# Fitting a nanobody to a streptococcal DUF7716 protein

The target, a DUF7716 domain-containing protein from Streptococcus: MKKNQTYDLKDIMEAVKSEELDDDFCLYAKENGELNFQDSYLLADYPQVVDNRDVYPRQVKEQDLELIYYGEDFADVLLSVMEQKAEVTDQECLQALLYYYEHDDFMDFDKDTVL

The starting nanobody: DVQLVESGGGLVQPGGSLRLSCAASGFTFSKKAMGWFRQAPGKEREFIGAISARGSRKFYAVSEKGRFTISRDNSKNTLYLQMNSLRPEDTAVYYCAAGKGRRYLVASFIYWGQGTLVTVSS

In silico complex, binder last:
Amino acid sequence: MKKNQTYDLKDIMEAVKSEELDDDFCLYAKENGELNFQDSYLLADYPQVVDNRDVYPRQVKEQDLELIYYGEDFADVLLSVMEQKAEVTDQECLQALLYYYEHDDFMDFDKDTVL
Amino acid sequence: DVQLVESGGGLVQPGGSLRLSCAASGFTFSKKAMGWFRQAPGKEREFIGAISARGSRKFYAVSEKGRFTISRDNSKNTLYLQMNSLRPEDTAVYYCAAGKGRRYLVASFIYWGQGTLVTVSS
Repeated sequence: MKKNQTYDLKDIMEAVKSEELDDDFCLYAKENGELNFQDSYLLADYPQVVDNRDVYPRQVKEQDLELIYYGEDFADVLLSVMEQKAEVTDQECLQALLYYYEHDDFMDFDKDTVL
Repeated sequence: DVQLVESGGGLVQPGGSLRLSCAASGFTFSKKAMGWFRQAPGKEREFIGAISARGSRKFYAVSEKGRFTISRDNSKNTLYLQMNSLRPEDTAVYYCAAGKGRRYLVASFIYWGQGTLVTVSS
């Protein structure tokens, strides 16, 4: 996968899980949406700081996109899920990504199950 | 209560080095992005750099490349700033800052220390 290009969420997830894509990217999209499988996301660089301001990549500014996820956090959440479950579905990975976005914490799948 | 307490400031000659520390308490340090800012007399507060919650990524203002190094020790709840090759224009009050969460955008830093004065003078 290349920076400054748009990919489906599912393809990005698979690339990170297989280590074909490292964590040296951010996900960008229009502000008003949660992560979902029907949307595509721009892969681009982390913001820089110039003159005390966060400066986003050119393509992000030109398309009026918002920072959705740091690649570091995205990769860490997927690693957390794979360490908890031997067989993890795409939907479970998405739930964990949404949980982290909302709570700033990793989802614990054992606590979400009734025994 | 969130608390950030900077230390290690003082008087140093041009070309010298200082290591600043920031002791954090009242929150889960390992879940927060941390940053350093400074304010010279008569100037606006200036971003120096930030470090991710795990310490795996470090970001510096474009203007601050090469002389300053941010690090953290999550086992000690401490943030560090190593400053080398100090110049008189580095004279400022240095502030530790914590993000609300893992975001390390300048706008995301909402908790601040009291600051420690660094004076670089011959």

The target site combines acidic residues, including Asp23, Asp24, Glu72 and Asp76, with a less polar surface around Tyr46, Pro47, Val49 and Tyr70. The nanobody meets it with its three binding loops (CDR1 to CDR3) and part of its framework. Numbering is sequential along each chain and follows no antibody scheme.

All structures and changes in binding here are computed, not measured. Each round alters the baseline, the best design so far.

## CDR3 and its neighboring loops

What happens when the binder changes arginine 103 to leucine, valine 106 to asparagine and alanine 107 to valine? Arg103 rests against target Tyr70, Val106 against target Val49 and Asp54, and Ala107 grazes that aspartate.

The variant is predicted to bind far worse and cannot be placed reliably. Polar asparagine may suit Val106's partly hydrophobic niche poorly, though no substitution is tested alone.

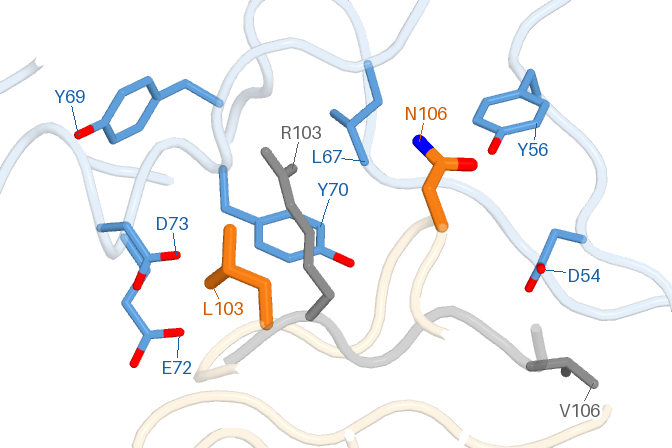
Arginine 103 to leucine and valine 106 to asparagine, overlaid on the earlier pose, with old side chains gray, new ones orange and target residues, including Asp54 and Tyr70, blue. Each close-up shows one of several predicted models, with close polar atoms joined by dashes; some don't hold up in repeat predictions, and the text doesn't count them.

How does the binder respond to serine 52 to asparagine, glycine 101 to isoleucine and tyrosine 104 to leucine? Ser52 hydrogen-bonds to target Glu72, Gly101 skims target Asp104, and Tyr104 lies against target Tyr46 and Tyr70.

It greatly underperforms in silico, with no dependable pose. Losing the aromatic ring or crowding the loop at glycine could each contribute.

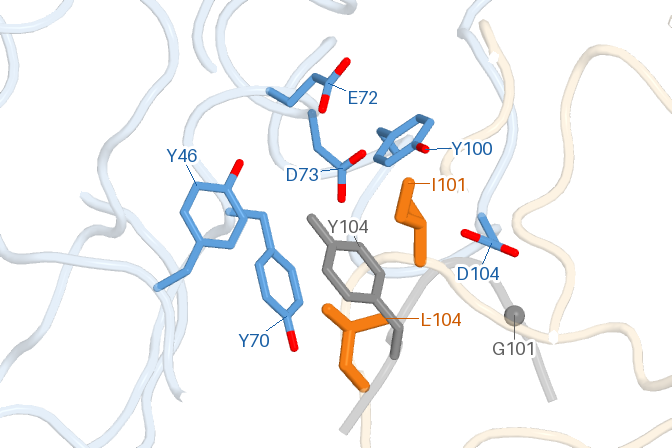
Tyrosine 104 to leucine and glycine 101 to isoleucine, near target Tyr46, Tyr70 and Asp104.

What about arginine 54 to serine, arginine 103 to histidine and leucine 105 to glycine? The binder's Arg54 forms salt bridges with target Glu72 and Asp76, Arg103 touches target Tyr70, and Leu105 contacts target Pro47 and Asp54.

This is expected to be a weaker binder. Its placement is uncertain, but removing both a complementary charge and a hydrophobic side chain is a plausible cost.

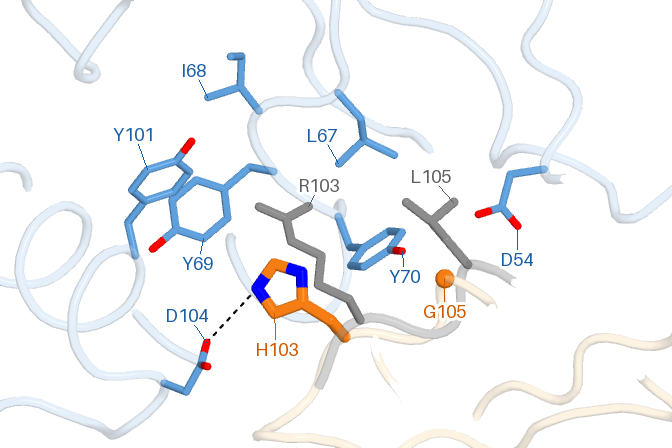
Arginine 103 to histidine and leucine 105 to glycine, with target Asp54 and Tyr70.

Does alanine 107 to serine matter alone, where the binder just brushes target Asp54?

Predicted binding is about the same, so the starting design remains the baseline. Serine's contact is equally marginal, which may explain the indifference, although binder Arg102 now also touches target Asp73.

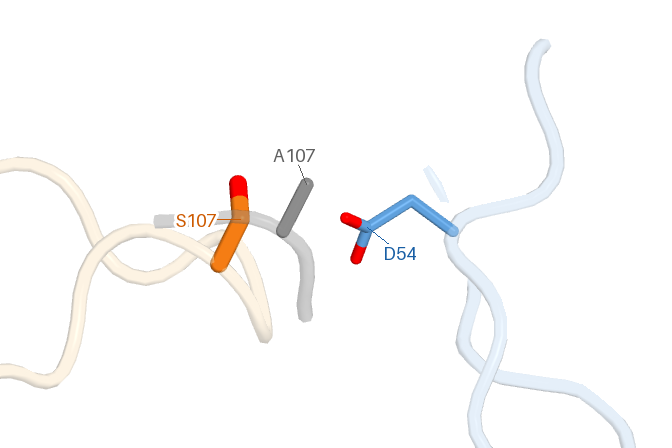
Alanine 107 to serine beside target Asp54.

What follows from alanine 33 to valine, arginine 54 to serine and tyrosine 104 to leucine? The binder's Ala33, in CDR1, has no persistent target contact, while Arg54 pairs with target Glu72 and Asp76, and Tyr104 meets target Tyr46 and Tyr70.

A much weaker binder is expected, and no clear pose emerges. Both rounds containing Leu104 fare badly, suggesting, without isolating the effect, that the ring matters.

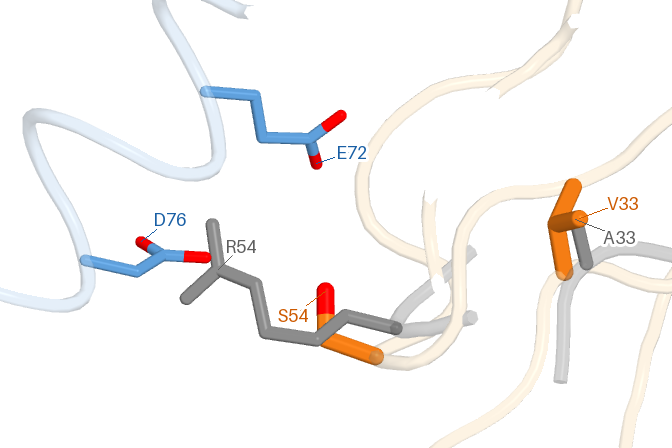
Arginine 54 to serine and alanine 33 to valine, with target Glu72 and Asp76.

How do arginine 54 to lysine, arginine 102 to serine and arginine 103 to lysine fare? These binder arginines contact the target at Glu72 and Asp76, at Tyr100, and at Tyr70, respectively.

The variant roughly matches the baseline in silico and is not kept. Lys54 loses the salt bridges and merely grazes target Phe106, Ser102 hydrogen-bonds to target Asp104, and Lys103 stays against target Tyr70. The new bond may offset the losses, or the old contacts may be dispensable.

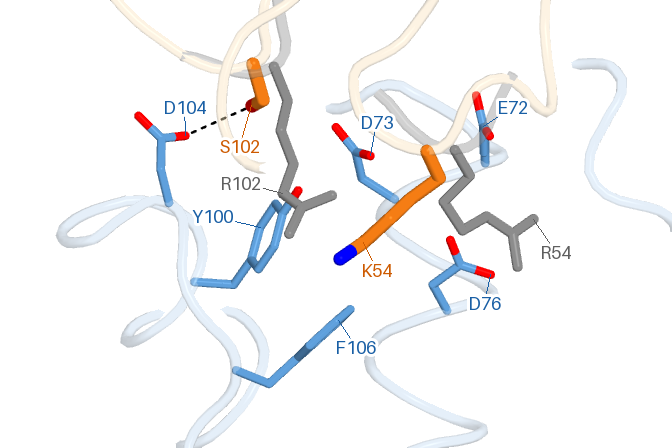
Arginine 102 to serine and arginine 54 to lysine, with target Glu72, Asp76, Tyr100 and Asp104.

What do arginine 103 to histidine, alanine 107 to serine and serine 108 to aspartate do together? In the binder, Arg103 leans on target Tyr70, Ala107 skims target Asp54, and Ser108 has no regular partner.

The combination is predicted to bind better, and all three substitutions enter the baseline. His103 touches target Tyr70, Glu72 and Asp73, hydrogen-bonding to the last, while Ser107 hydrogen-bonds to target Asp54. Asp108 makes no steady contact. These gains may outweigh losses elsewhere, including binder Lys31's salt bridge to target Asp105. Ser107 alone was neutral, so any benefit from it seems to depend on context.

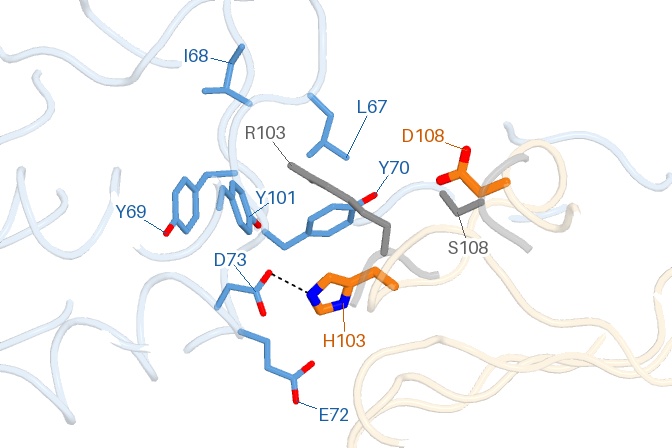
Arginine 103 to histidine and serine 108 to aspartate, with target Tyr70, Glu72 and Asp73.

## Around the target's acidic patches

Where do arginine 57 to isoleucine, arginine 102 to aspartate and histidine 103 to isoleucine lead? Binder Arg57 pairs with target Asp24 and touches Tyr46 and Glu72. Binder Arg102 now engages target Tyr100 and Asp104, and His103 has the contacts just described.

The design is predicted to bind far worse and lacks a reliable pose. Removing positive charges and adding a negative one probably works against so acidic a surface.

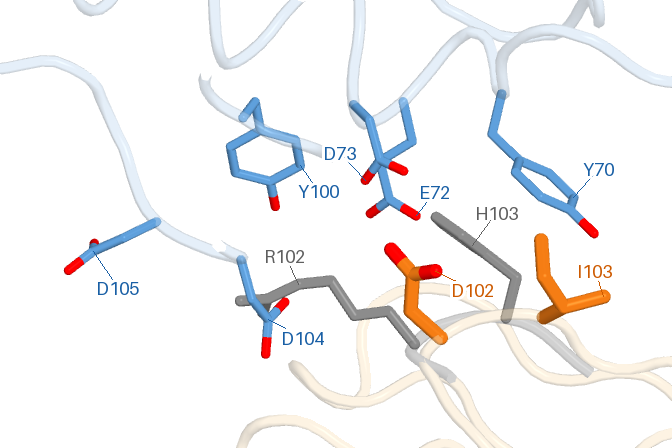
Arginine 102 to aspartate and histidine 103 to isoleucine, overlaid on the earlier pose near target Tyr70, Asp73, Tyr100 and Asp104.

What if the binder instead changes serine 52 to glycine, arginine 102 to tyrosine and leucine 105 to valine? Ser52 now only brushes target Glu72, Arg102 bonds to target Tyr100 and Asp104, and Leu105 sits against target Pro47 and Asp54.

It underperforms in silico by a wide margin. With no trustworthy placement, the lost charge and valine's shorter reach remain only candidate causes.

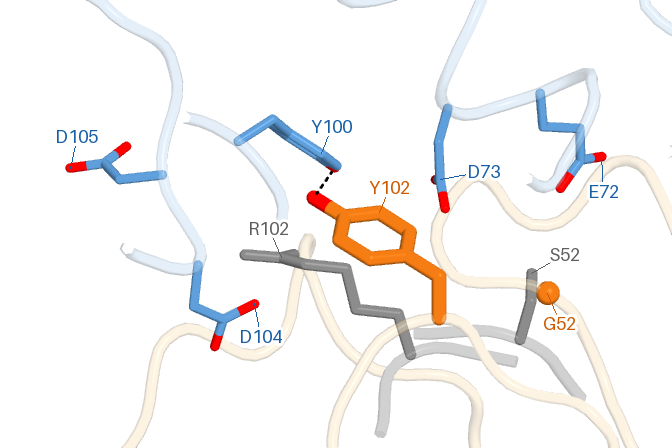
Arginine 102 to tyrosine and serine 52 to glycine, near target Glu72, Tyr100 and Asp104.

## The margins of the binding loops

What does alanine 33 to valine do by itself, at a binder position without lasting target contact?

The result is expected to be a weaker binder. Val33 also stays clear of the target, but binder His103 loses its contact with target Glu72 and its hydrogen bond to Asp73. The extra bulk may nudge the loops, at a cost that new contacts from binder Lys31 and Val62 do not repay.

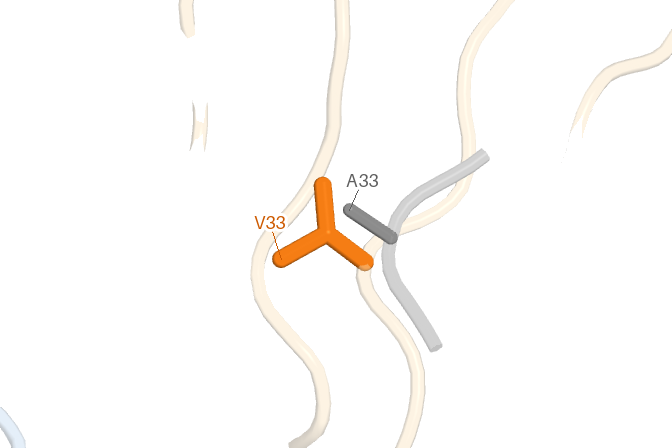
Alanine 33 to valine, with no target residue near enough to draw.

And alanine 33 to valine together with serine 56 to aspartate and glycine 99 to serine? Of these binder residues, only Ser56 has a steady partner, hydrogen-bonding to target Glu72.

This variant outperforms the baseline in silico, and all three substitutions carry forward. Val33 and Ser99 have no regular target contact, and Asp56 sits near the like-charged Glu72. Elsewhere, among other exchanges, binder Lys31 and Arg57 regain salt bridges to target Asp105 and Asp23, respectively. Loop adjustment may outweigh the repulsion, but no single substitution can take the credit.

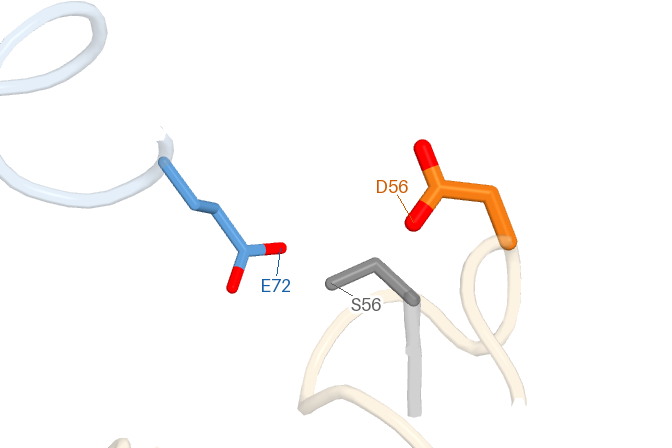
Serine 56 to aspartate beside target Glu72.

What is the effect of lysine 58 to threonine, at a CDR2 position with no consistent target contact?

The nanobody is predicted to bind worse. Thr58 finds no partner either, while binder Arg57 loses its packing against target Tyr46, and Leu105 against target Tyr56. Lysine may support the loop's shape or supply general attraction to the acidic site.

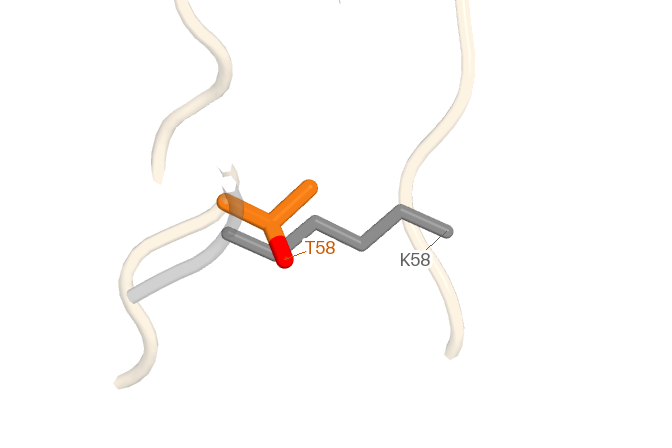
Lysine 58 to threonine, with no target residue within drawing range.

How about lysine 32 to asparagine, in CDR1, where the lysine likewise lacks a steady target partner?

This is expected to be a stronger binder and becomes the baseline. Asn32 makes no persistent contact, and the contacts do not explain the gain.

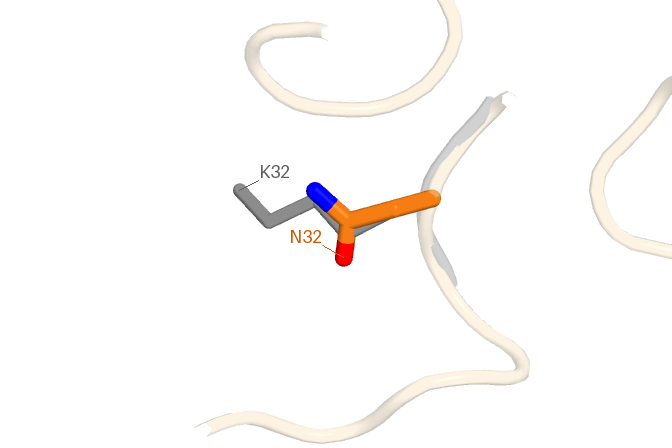
Lysine 32 to asparagine, with no target residue close enough to show.

## The contact faces of CDR2 and CDR3

What comes of arginine 102 to isoleucine, valine 106 to lysine and aspartate 108 to phenylalanine? In this baseline, binder Arg102 forms salt bridges with target Glu72, Asp73 and Asp76. Val106 nestles against target Val49 and Asp54, and Asp108 grazes target Tyr70.

The variant is predicted to bind far worse. Its pose shifts: Ile102 meets target Tyr101 and Asp104, Lys106 leaves target Val49 for Asn52, and Phe108 skims target Tyr56. Binder Arg54 also loses its salt bridges, so poorer charge pairing and hydrophobic fit are both likely contributors.

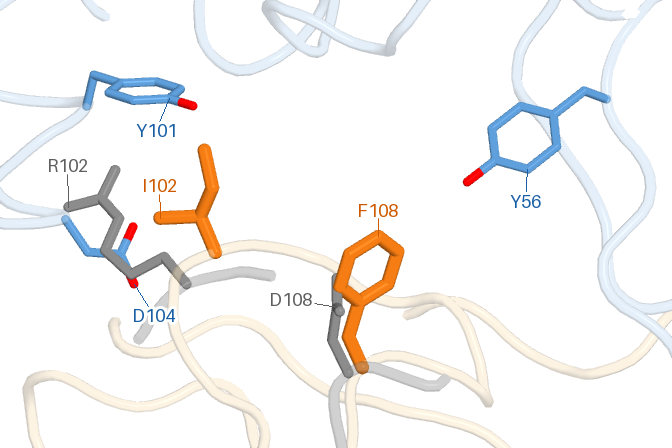
Arginine 102 to isoleucine and aspartate 108 to phenylalanine, with the old binder overlaid on the new pose near target Tyr56, Tyr101 and Asp104.

How does the binder take arginine 54 to lysine, arginine 57 to proline and arginine 102 to aspartate? Arg54 and Arg102 pair with the target's helical acids around Glu72, while Arg57 bridges target Asp23 and Asp24 and lies against Tyr46.

It underperforms heavily in silico. Lys54 retains a salt bridge to target Asp76, but Pro57 only brushes target Glu72. Asp102 hydrogen-bonds to target Tyr100 yet sits near the acids Asp73 and Asp104. Repulsion in place of attraction probably contributes, and proline may also distort CDR2.

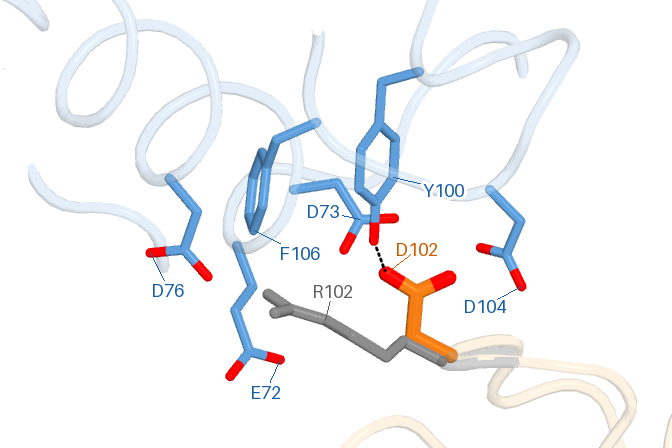
Arginine 102 to aspartate among target Asp73, Tyr100 and Asp104.

What results from arginine 57 to tyrosine, phenylalanine 59 to leucine and tyrosine 104 to phenylalanine? All three binder residues touch target Tyr46. Arg57 also pairs with target Asp23 and Asp24, and Tyr104 contacts target Tyr70 and hydrogen-bonds to Glu72.

A far weaker binder is expected. Tyr57 and Phe104 preserve the packing but lose the salt bridges and the Glu72 bond, while Leu59 only skims target Pro47 to Val49. Aromatic packing alone seems insufficient, though the three effects cannot be separated.

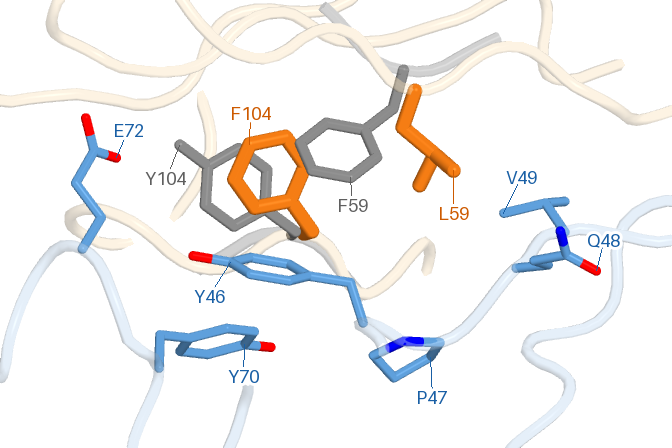
Tyrosine 104 to phenylalanine and phenylalanine 59 to leucine, with target Tyr46, Val49, Tyr70 and Glu72.

## The whole interface

The best design overall: DVQLVESGGGLVQPGGSLRLSCAASGFTFSKNVMGWFRQAPGKEREFIGAISARGDRKFYAVSEKGRFTISRDNSKNTLYLQMNSLRPEDTAVYYCAASKGRHYLVSDFIYWGQGTLVTVSS

It carries Asn32, Val33, Asp56, Ser99, His103, Ser107 and Asp108, has a confidently modelled interface, and is predicted to bind far better than the start.

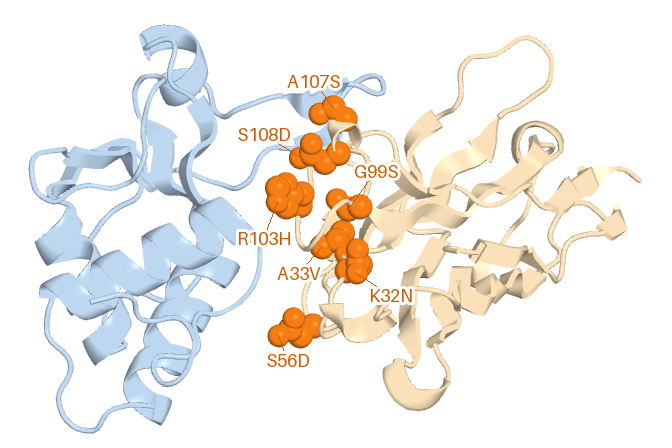
The final complex, with the target pale blue, the binder pale orange and side chains that differ from the start as orange spheres.

The predictions favor positive charge facing the target's acids: binder Arg57 at Asp23 and Asp24, and binder Arg54 and Arg102 at the helix bearing Glu72 and Asp76. The latter two were replaced without net cost in one early round, so neither is shown to be indispensable.

They also favor aromatic residues at binder positions 59 and 104 against target Tyr46, with Tyr104 reaching target Tyr70 and Glu72, and hydrophobic Leu105 and Val106 against target Pro47 and Val49. Polar His103 and Ser107 add hydrogen bonds to target aspartates, while framework Arg45, Phe47 and Val62 hold the target stretch from Gln48 to Asn52.

They disfavor combinations that put aspartate at binder position 102, remove Arg57 or Tyr104, shorten Leu105 or make position 106 polar, though these lessons all come from grouped substitutions. Positions without steady contact, such as 32, 33 and 58, also move predicted binding and are best judged in the context of the whole design.